User: The nanobody covers a patch formed by its target's N-terminus, neighbouring strands and loops, and a short helix. The target is an FeS cluster biogenesis domain-containing protein from a Candidatus Lokiarchaeota archaeon.

Target: MSITLTKSAKTYIQEHRIDSLLLDVDTIQEGCTAIYSPNLTVISHSSNSYLGSDTKYAEIIERKNLKLYISNRFVDTFGPRNEFHLDLKGFFDKILTLTNIETKTKNICKV

Starting nanobody: EVQLVESGGGLVQAGGSLRLSCVASGITIETYWMAWYRQPPGNERDWVATINKGNLNYADSVKGRFTVSRDNAKNTLYLQMNSLEPEDTATYYCWDVKNNIWGQGTLVTVSS

Modelled complex:
Amino acid sequence: MSITLTKSAKTYIQEHRIDSLLLDVDTIQEGCTAIYSPNLTVISHSSNSYLGSDTKYAEIIERKNLKLYISNRFVDTFGPRNEFHLDLKGFFDKILTLTNIETKTKNICKV
Amino acid sequence: EVQLVESGGGLVQAGGSLRLSCVASGITIETYWMAWYRQPPGNERDWVATINKGNLNYADSVKGRFTVSRDNAKNTLYLQMNSLEPEDTATYYCWDVKNNIWGQGTLVTVSS
Repeated sequence: MSITLTKSAKTYIQEHRIDSLLLDVDTIQEGCTAIYSPNLTVISHSSNSYLGSDTKYAEIIERKNLKLYISNRFVDTFGPRNEFHLDLKGFFDKILTLTNIETKTKNICKV
Repeated sequence: EVQLVESGGGLVQAGGSLRLSCVASGITIETYWMAWYRQPPGNERDWVATINKGNLNYADSVKGRFTVSRDNAKNTLYLQMNSLEPEDTATYYCWDVKNNIWGQGTLVTVSS
């Protein structure tokens, strides 16, 4: 399991002292069309404890001083992954972005 | 050395059931993120199901019909397939997600 950072993503993480990221799913619904996108957010390190067999996350991956928390919703939507490629994207507001997994579109009105 | 060996594939009629096995060596399957994938003839590999610790995840196309489980004493991953349909015809692979190790696969053929 590996996390690969572009130079800009690495610099951003270091400058903002980011130590924990949540990989989840952003959903946009327009009528019968749902668009699912990977979503990375900065989370608090102190609030994330595993307790026994009751697991809040599908997996936690560590790279040096960075932890990536993978949600069950991400795995339900995109399946399991063993590589995560992170980049810094955006024009005005810079955002950490997962670049090696494409968005998914589903018709939510069909059976 | 990590090795995964699938078995239990075969010919089954639509509506029938099969249980696939994936015997692991070189890892303790209890602590590893394990997955089932399938490759229909002439198509790409599709994710089917995954287990990691107590977390179970299924592709929409198999929810309610397939169940993933493991037997830690036998170091074996299982895929219980019920209500099989001809579109389930594929070679089924187990995958060690962490080490990126695939089995050689077991063929499942569902006839109408």

How do they meet?

Advisor: Binder W33 and W47 lie against target V75 and P80, CDR2 hydrogen-bonds to target E59 and D76, and CDR3 reaches target M1 and N82. Numbering is sequential along each chain. All structures and binding changes here are computer predictions, not laboratory measurements.

User: What does N57R do in the binder's CDR2?

Advisor: It is predicted to be beneficial. Asparagine hydrogen-bonds to target D76. Arginine forms a salt bridge there, still touches target V75 and also rests against N72. Its length and positive charge probably suit this acidic spot on the helix. This mutant becomes the incumbent, the best design so far.

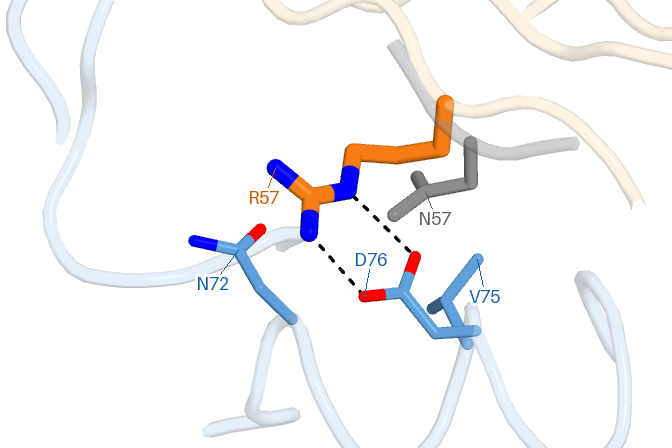
N57R beside target N72, V75 and D76, with the old side chain gray, the new one orange and the target's residues blue. Here and below, any dashes link polar atoms that lie close in one sampled model; the text counts only contacts that most of the models share.

User: And T50I, also in CDR2?

Advisor: Computed binding falls sharply. Threonine only grazes target V75 and P80, and with isoleucine no reliable pose emerges. There may be too little room for the larger side chain.

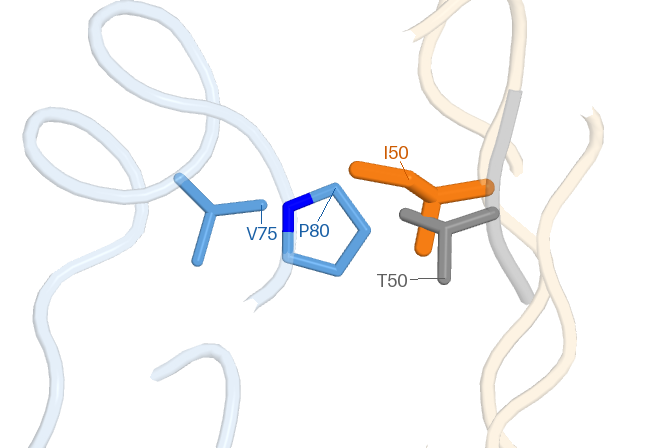
T50I with target V75 and P80.

User: What about K53T with N100T?

Advisor: The pair is predicted to bind much worse, with no dependable placement. In the incumbent, K53 hardly touches the target, while N100 in CDR3 hydrogen-bonds to target N82. Losing that amide could matter, but the two effects cannot be separated.

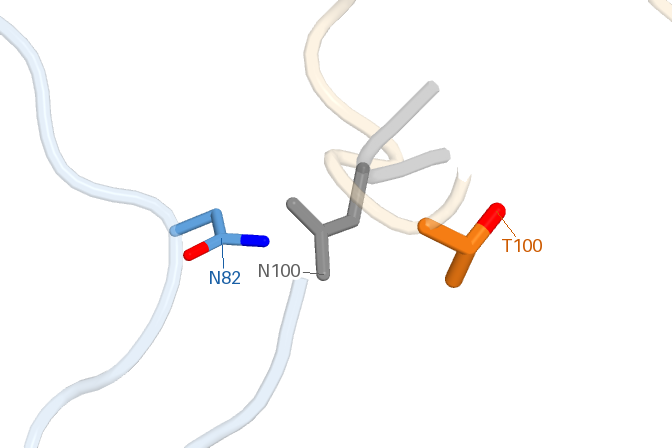
N100T near target N82, overlaid on the earlier pose.

User: How do W33Y, L56I, R57N and V97Q fare together?

Advisor: They are predicted to be strongly deleterious, and the pose is uncertain. Binder L56 has no steady contact, but the other substitutions shrink the CDR1 ring covering target M1, E59, V75 and P80, remove the salt bridge, and put a polar group where valine meets target P80. Any could contribute.

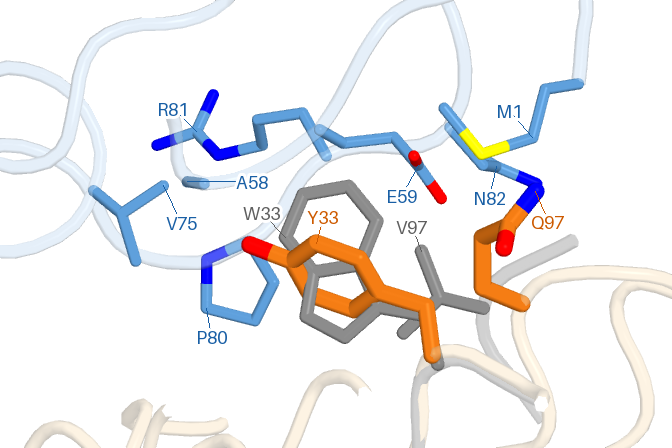
W33Y and V97Q near target M1, E59, V75, P80 and N82, overlaid on the earlier pose.

User: And I29V with K98N?

Advisor: Computed binding goes up, and both substitutions join the incumbent. Position 29 in CDR1 has no steady target contact before or after. At 98 in CDR3, asparagine keeps the backbone-to-backbone hydrogen bond with target M1, gives up lysine's packing there, and gains a backbone hydrogen bond to target N82. That may help, though neither substitution is tested alone.

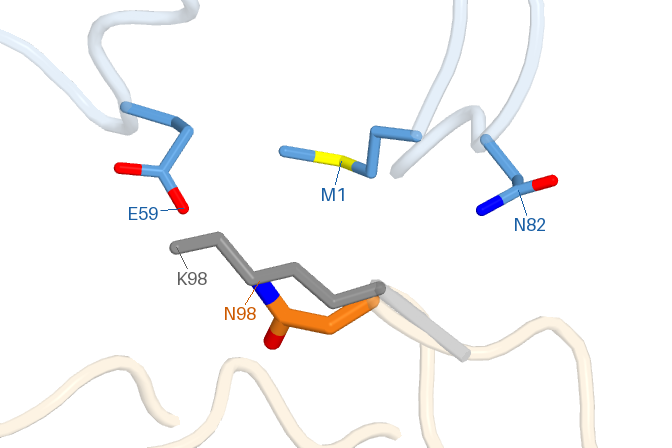
K98N with target M1, E59 and N82.

User: What happens with G54E and N100Q?

Advisor: This mutant is predicted to bind far worse. Position 54 in CDR2 stays off the target, while the nanobody adopts a different pose, with Q100 meeting target Y36 and T77 instead of N82. The longer amide may fit the original site poorly, but G54E could also reshape its loop.

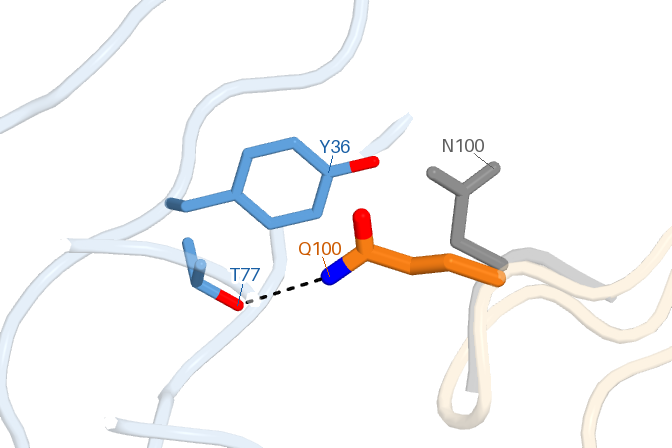
N100Q with target Y36 and T77, the old binder overlaid on the new pose.

User: What of N55Y by itself?

Advisor: Computed binding drops steeply. This CDR2 asparagine hydrogen-bonds to target N72 in the incumbent, and the tyrosine mutant has no convincing pose. A bulky ring probably cannot stand in for the compact amide.

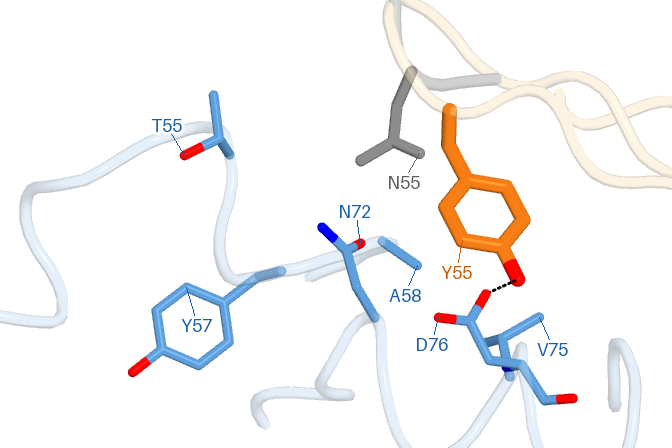
N55Y among target T55, Y57, A58 and N72.

User: And K53R plus N99G?

Advisor: They are predicted to be highly deleterious, leaving the pose unresolved. Binder K53 has no steady contact in the incumbent and N99 only brushes target N82, so the contacts do not explain this. Glycine might loosen CDR3.

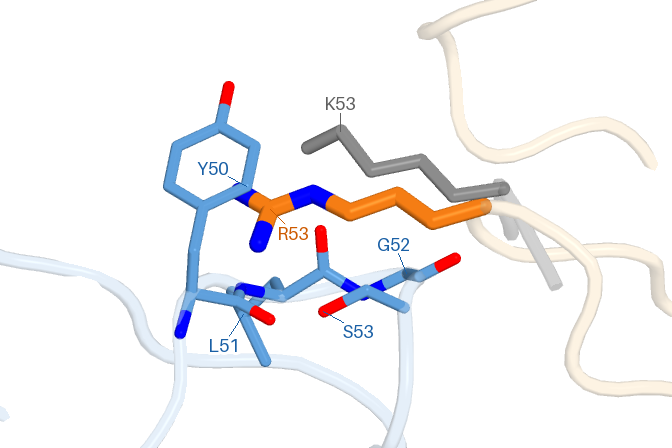
K53R near target Y50, L51, G52 and S53, overlaid on the earlier pose.

User: What about T28D, T31D, G54D and V97I?

Advisor: The set is predicted to bind better and becomes the incumbent. Binder D28 and D31 in CDR1 make no steady contact, and D54 just grazes target T55. Like valine, I97 sits against target P80 and N82, though a backbone hydrogen bond to N82 is lost. Binder N100 gains a hydrogen bond to that residue, while framework Y37 loses one to the backbone of target P80. A fuller hydrophobic fit or the added negative charge could help, but no substitution can take the credit.

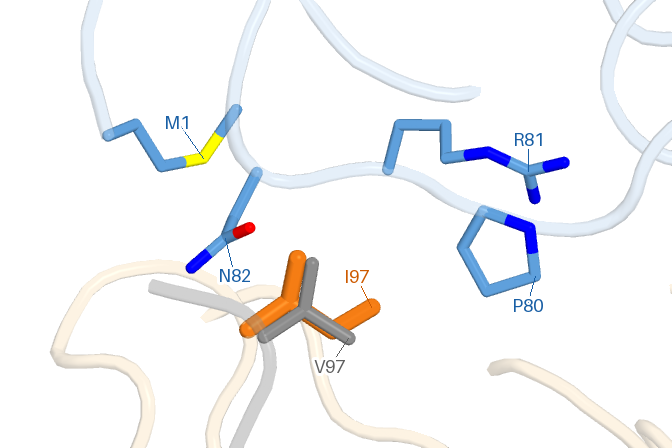
V97I with target M1, P80, R81 and N82.

User: How about T50A, R57Q, Y58F and I97V?

Advisor: Computed binding goes down substantially. Binder A50 still touches target P80, but Q57 trades the salt bridge to target D76 for a hydrogen bond, F58 loses tyrosine's faint contact there, and V97 only skims the target. The pose shifts, parting binder W33 from target I70 and breaking the hydrogen bond from binder N52 to target E59. The damage seems spread across the interface.

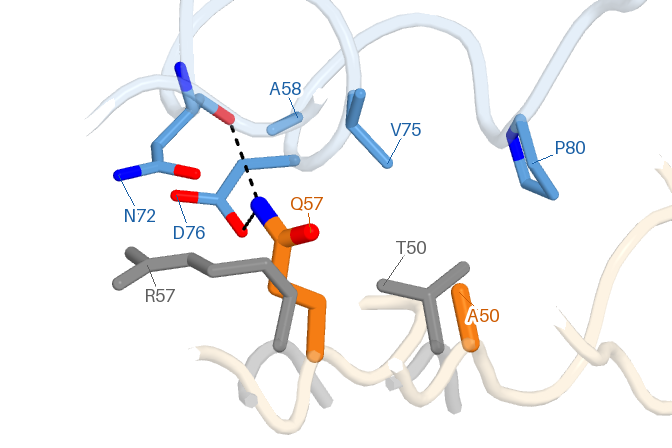
R57Q and T50A with target N72, V75, D76 and P80.

User: And I97Q alone?

Advisor: It is predicted to be severely deleterious, with no trustworthy pose. Isoleucine lies against target P80 and N82, as valine does in earlier incumbents. The proline ring probably favors a branched hydrophobic neighbour over a polar amide.

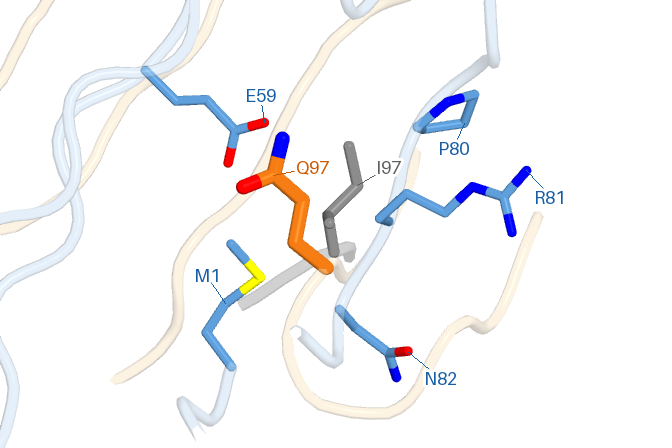
I97Q with target M1, P80, R81 and N82.

User: What do W33L and N98K give?

Advisor: Much worse predicted binding, and no settled pose. Binder W33 spans target M1, E59, I70, V75 and P80, an area leucine is unlikely to cover. Since lysine at 98 is compatible with the starting pose, W33L is the likelier cause, though it is not isolated.

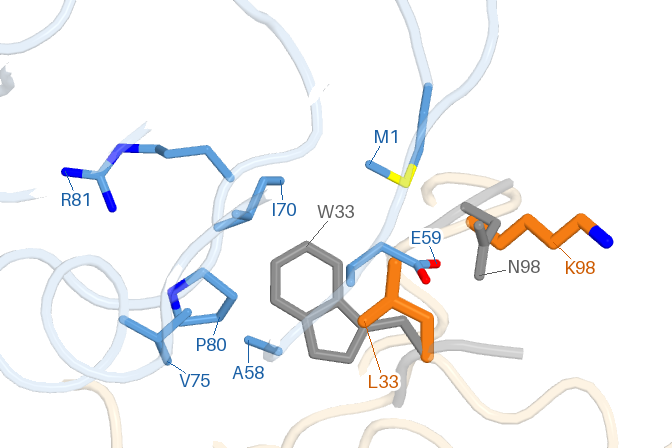
W33L and N98K near target M1, E59, I70, V75 and P80, overlaid on the earlier pose.

User: And R57L with N98F?

Advisor: Computed binding falls a long way, and the placement is unreliable. Leucine cannot pair with target D76, and phenylalanine may crowd target M1, which N98 both touches and hydrogen-bonds through its backbone. Either could be responsible.

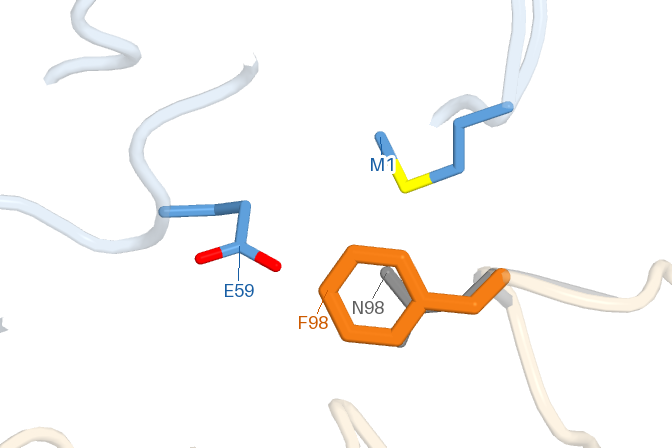
N98F near target M1 and E59, overlaid on the earlier pose.

User: What about T50I, N55D, R57Y and N100L?

Advisor: This mutant is predicted to bind far worse, without a credible pose. T50I is already costly alone. The rest remove the positive charge facing target D76, the amide bonded to target N82, and the amide at 55, where the incumbent hydrogen-bonds to target N72 and the backbone of target T55 and Y57.

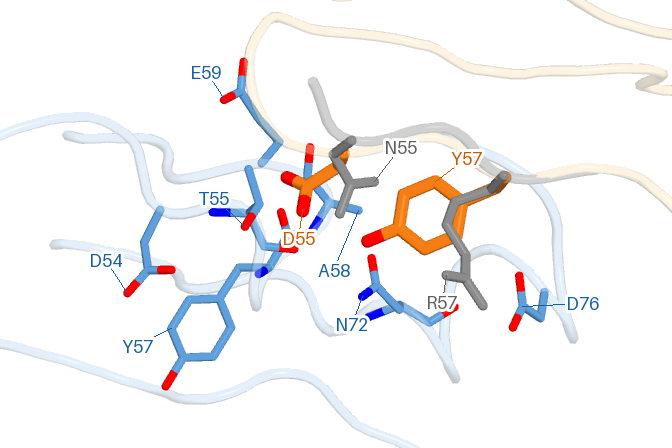
N55D and R57Y near target T55, Y57, N72 and D76, overlaid on the earlier pose.

User: And N98R with N100H?

Advisor: The pair is predicted to be very deleterious, and no clear pose forms. Two small CDR3 amides, facing target M1 and N82 respectively, give way to larger groups that may not fit.

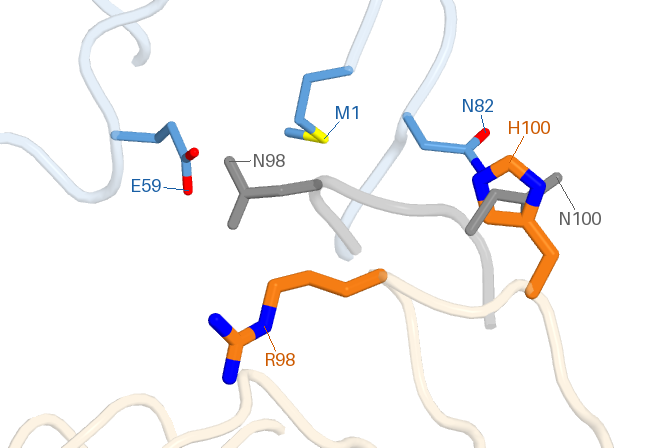
N98R and N100H with target M1, E59 and N82.

User: What if R57N and N98K restore those starting residues?

Advisor: Computed binding goes down. Binder N57 hydrogen-bonds to target N72 and D76 but has no salt bridge. K98 keeps the same contacts with target M1, and binder W95 loses its packing against target P80. This agrees with the earlier gain from N57R, though N98K may share the cost.

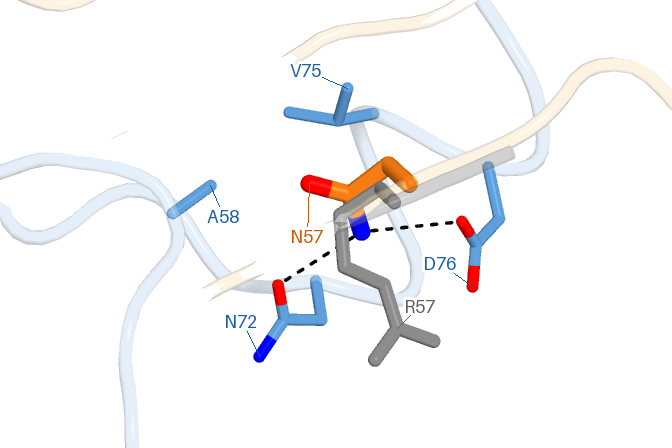
R57N with target N72, V75 and D76.

User: How do W33L, N52P, K53R and R57N do?

Advisor: They are predicted to bind much worse, with the pose undetermined. Binder K53 has no steady contact, but the broad tryptophan and the salt bridge both go. Proline also cannot reproduce the hydrogen bonds from binder N52 to target E59 and the A58 backbone. The individual costs are unknown.

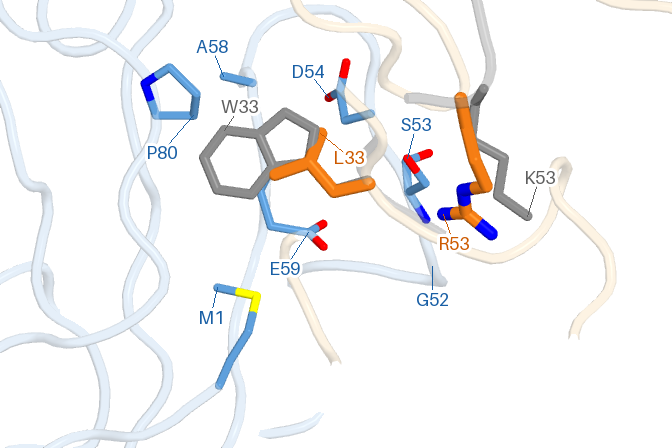
W33L and K53R near target M1, G52, E59 and P80, overlaid on the earlier pose.

User: And N100R?

Advisor: Computed binding drops heavily, and no dependable pose appears. Asparagine touches and hydrogen-bonds to target N82, and arginine is probably too long to do likewise. Every mutant that replaces N100 fares poorly, but only this one isolates the position.

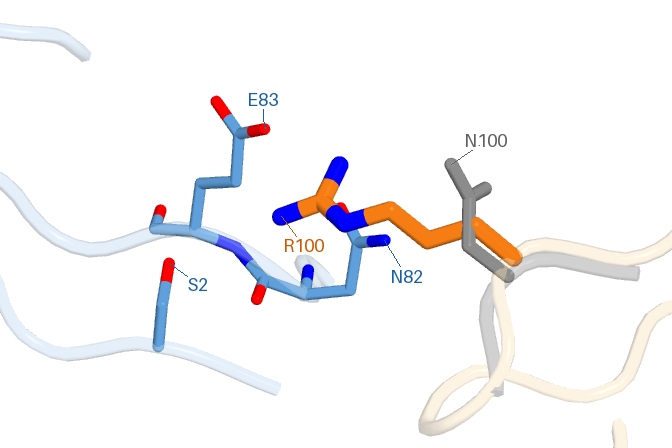
N100R near target S2, N82 and E83, overlaid on the earlier pose.

User: Which design is best overall?

Advisor: The incumbent carrying T28D, I29V, T31D, G54D, N57R, V97I and K98N. It is predicted to bind far better than the start, with a confidently modelled interface.

Final nanobody: EVQLVESGGGLVQAGGSLRLSCVASGIDVEDYWMAWYRQPPGNERDWVATINKDNLRYADSVKGRFTVSRDNAKNTLYLQMNSLEPEDTATYYCWDINNNIWGQGTLVTVSS

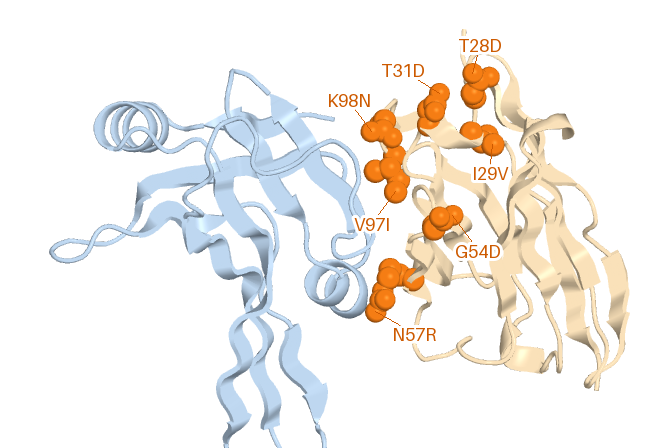
The final complex, with the target pale blue, the binder pale orange and side chains that differ from the start as orange spheres.

User: So what does this target want from a binder?

Advisor: The predictions favor aromatic and hydrophobic cover around target V75 and P80, supplied by binder W33, Y37, W47, W95 and I97, with a small threonine at 50. At the rim, they favor arginine at binder 57 for target D76, and compact asparagines at binder 52, 55 and 100 for target E59, N72 and N82 respectively. Binder N98 holds target M1 through a backbone hydrogen bond.

Single substitutions argue against extra bulk at binder 50, a large ring at 55, a polar amide at 97 and arginine at 100. Shrinking W33 also looks unfavorable, though that evidence comes only from combined substitutions.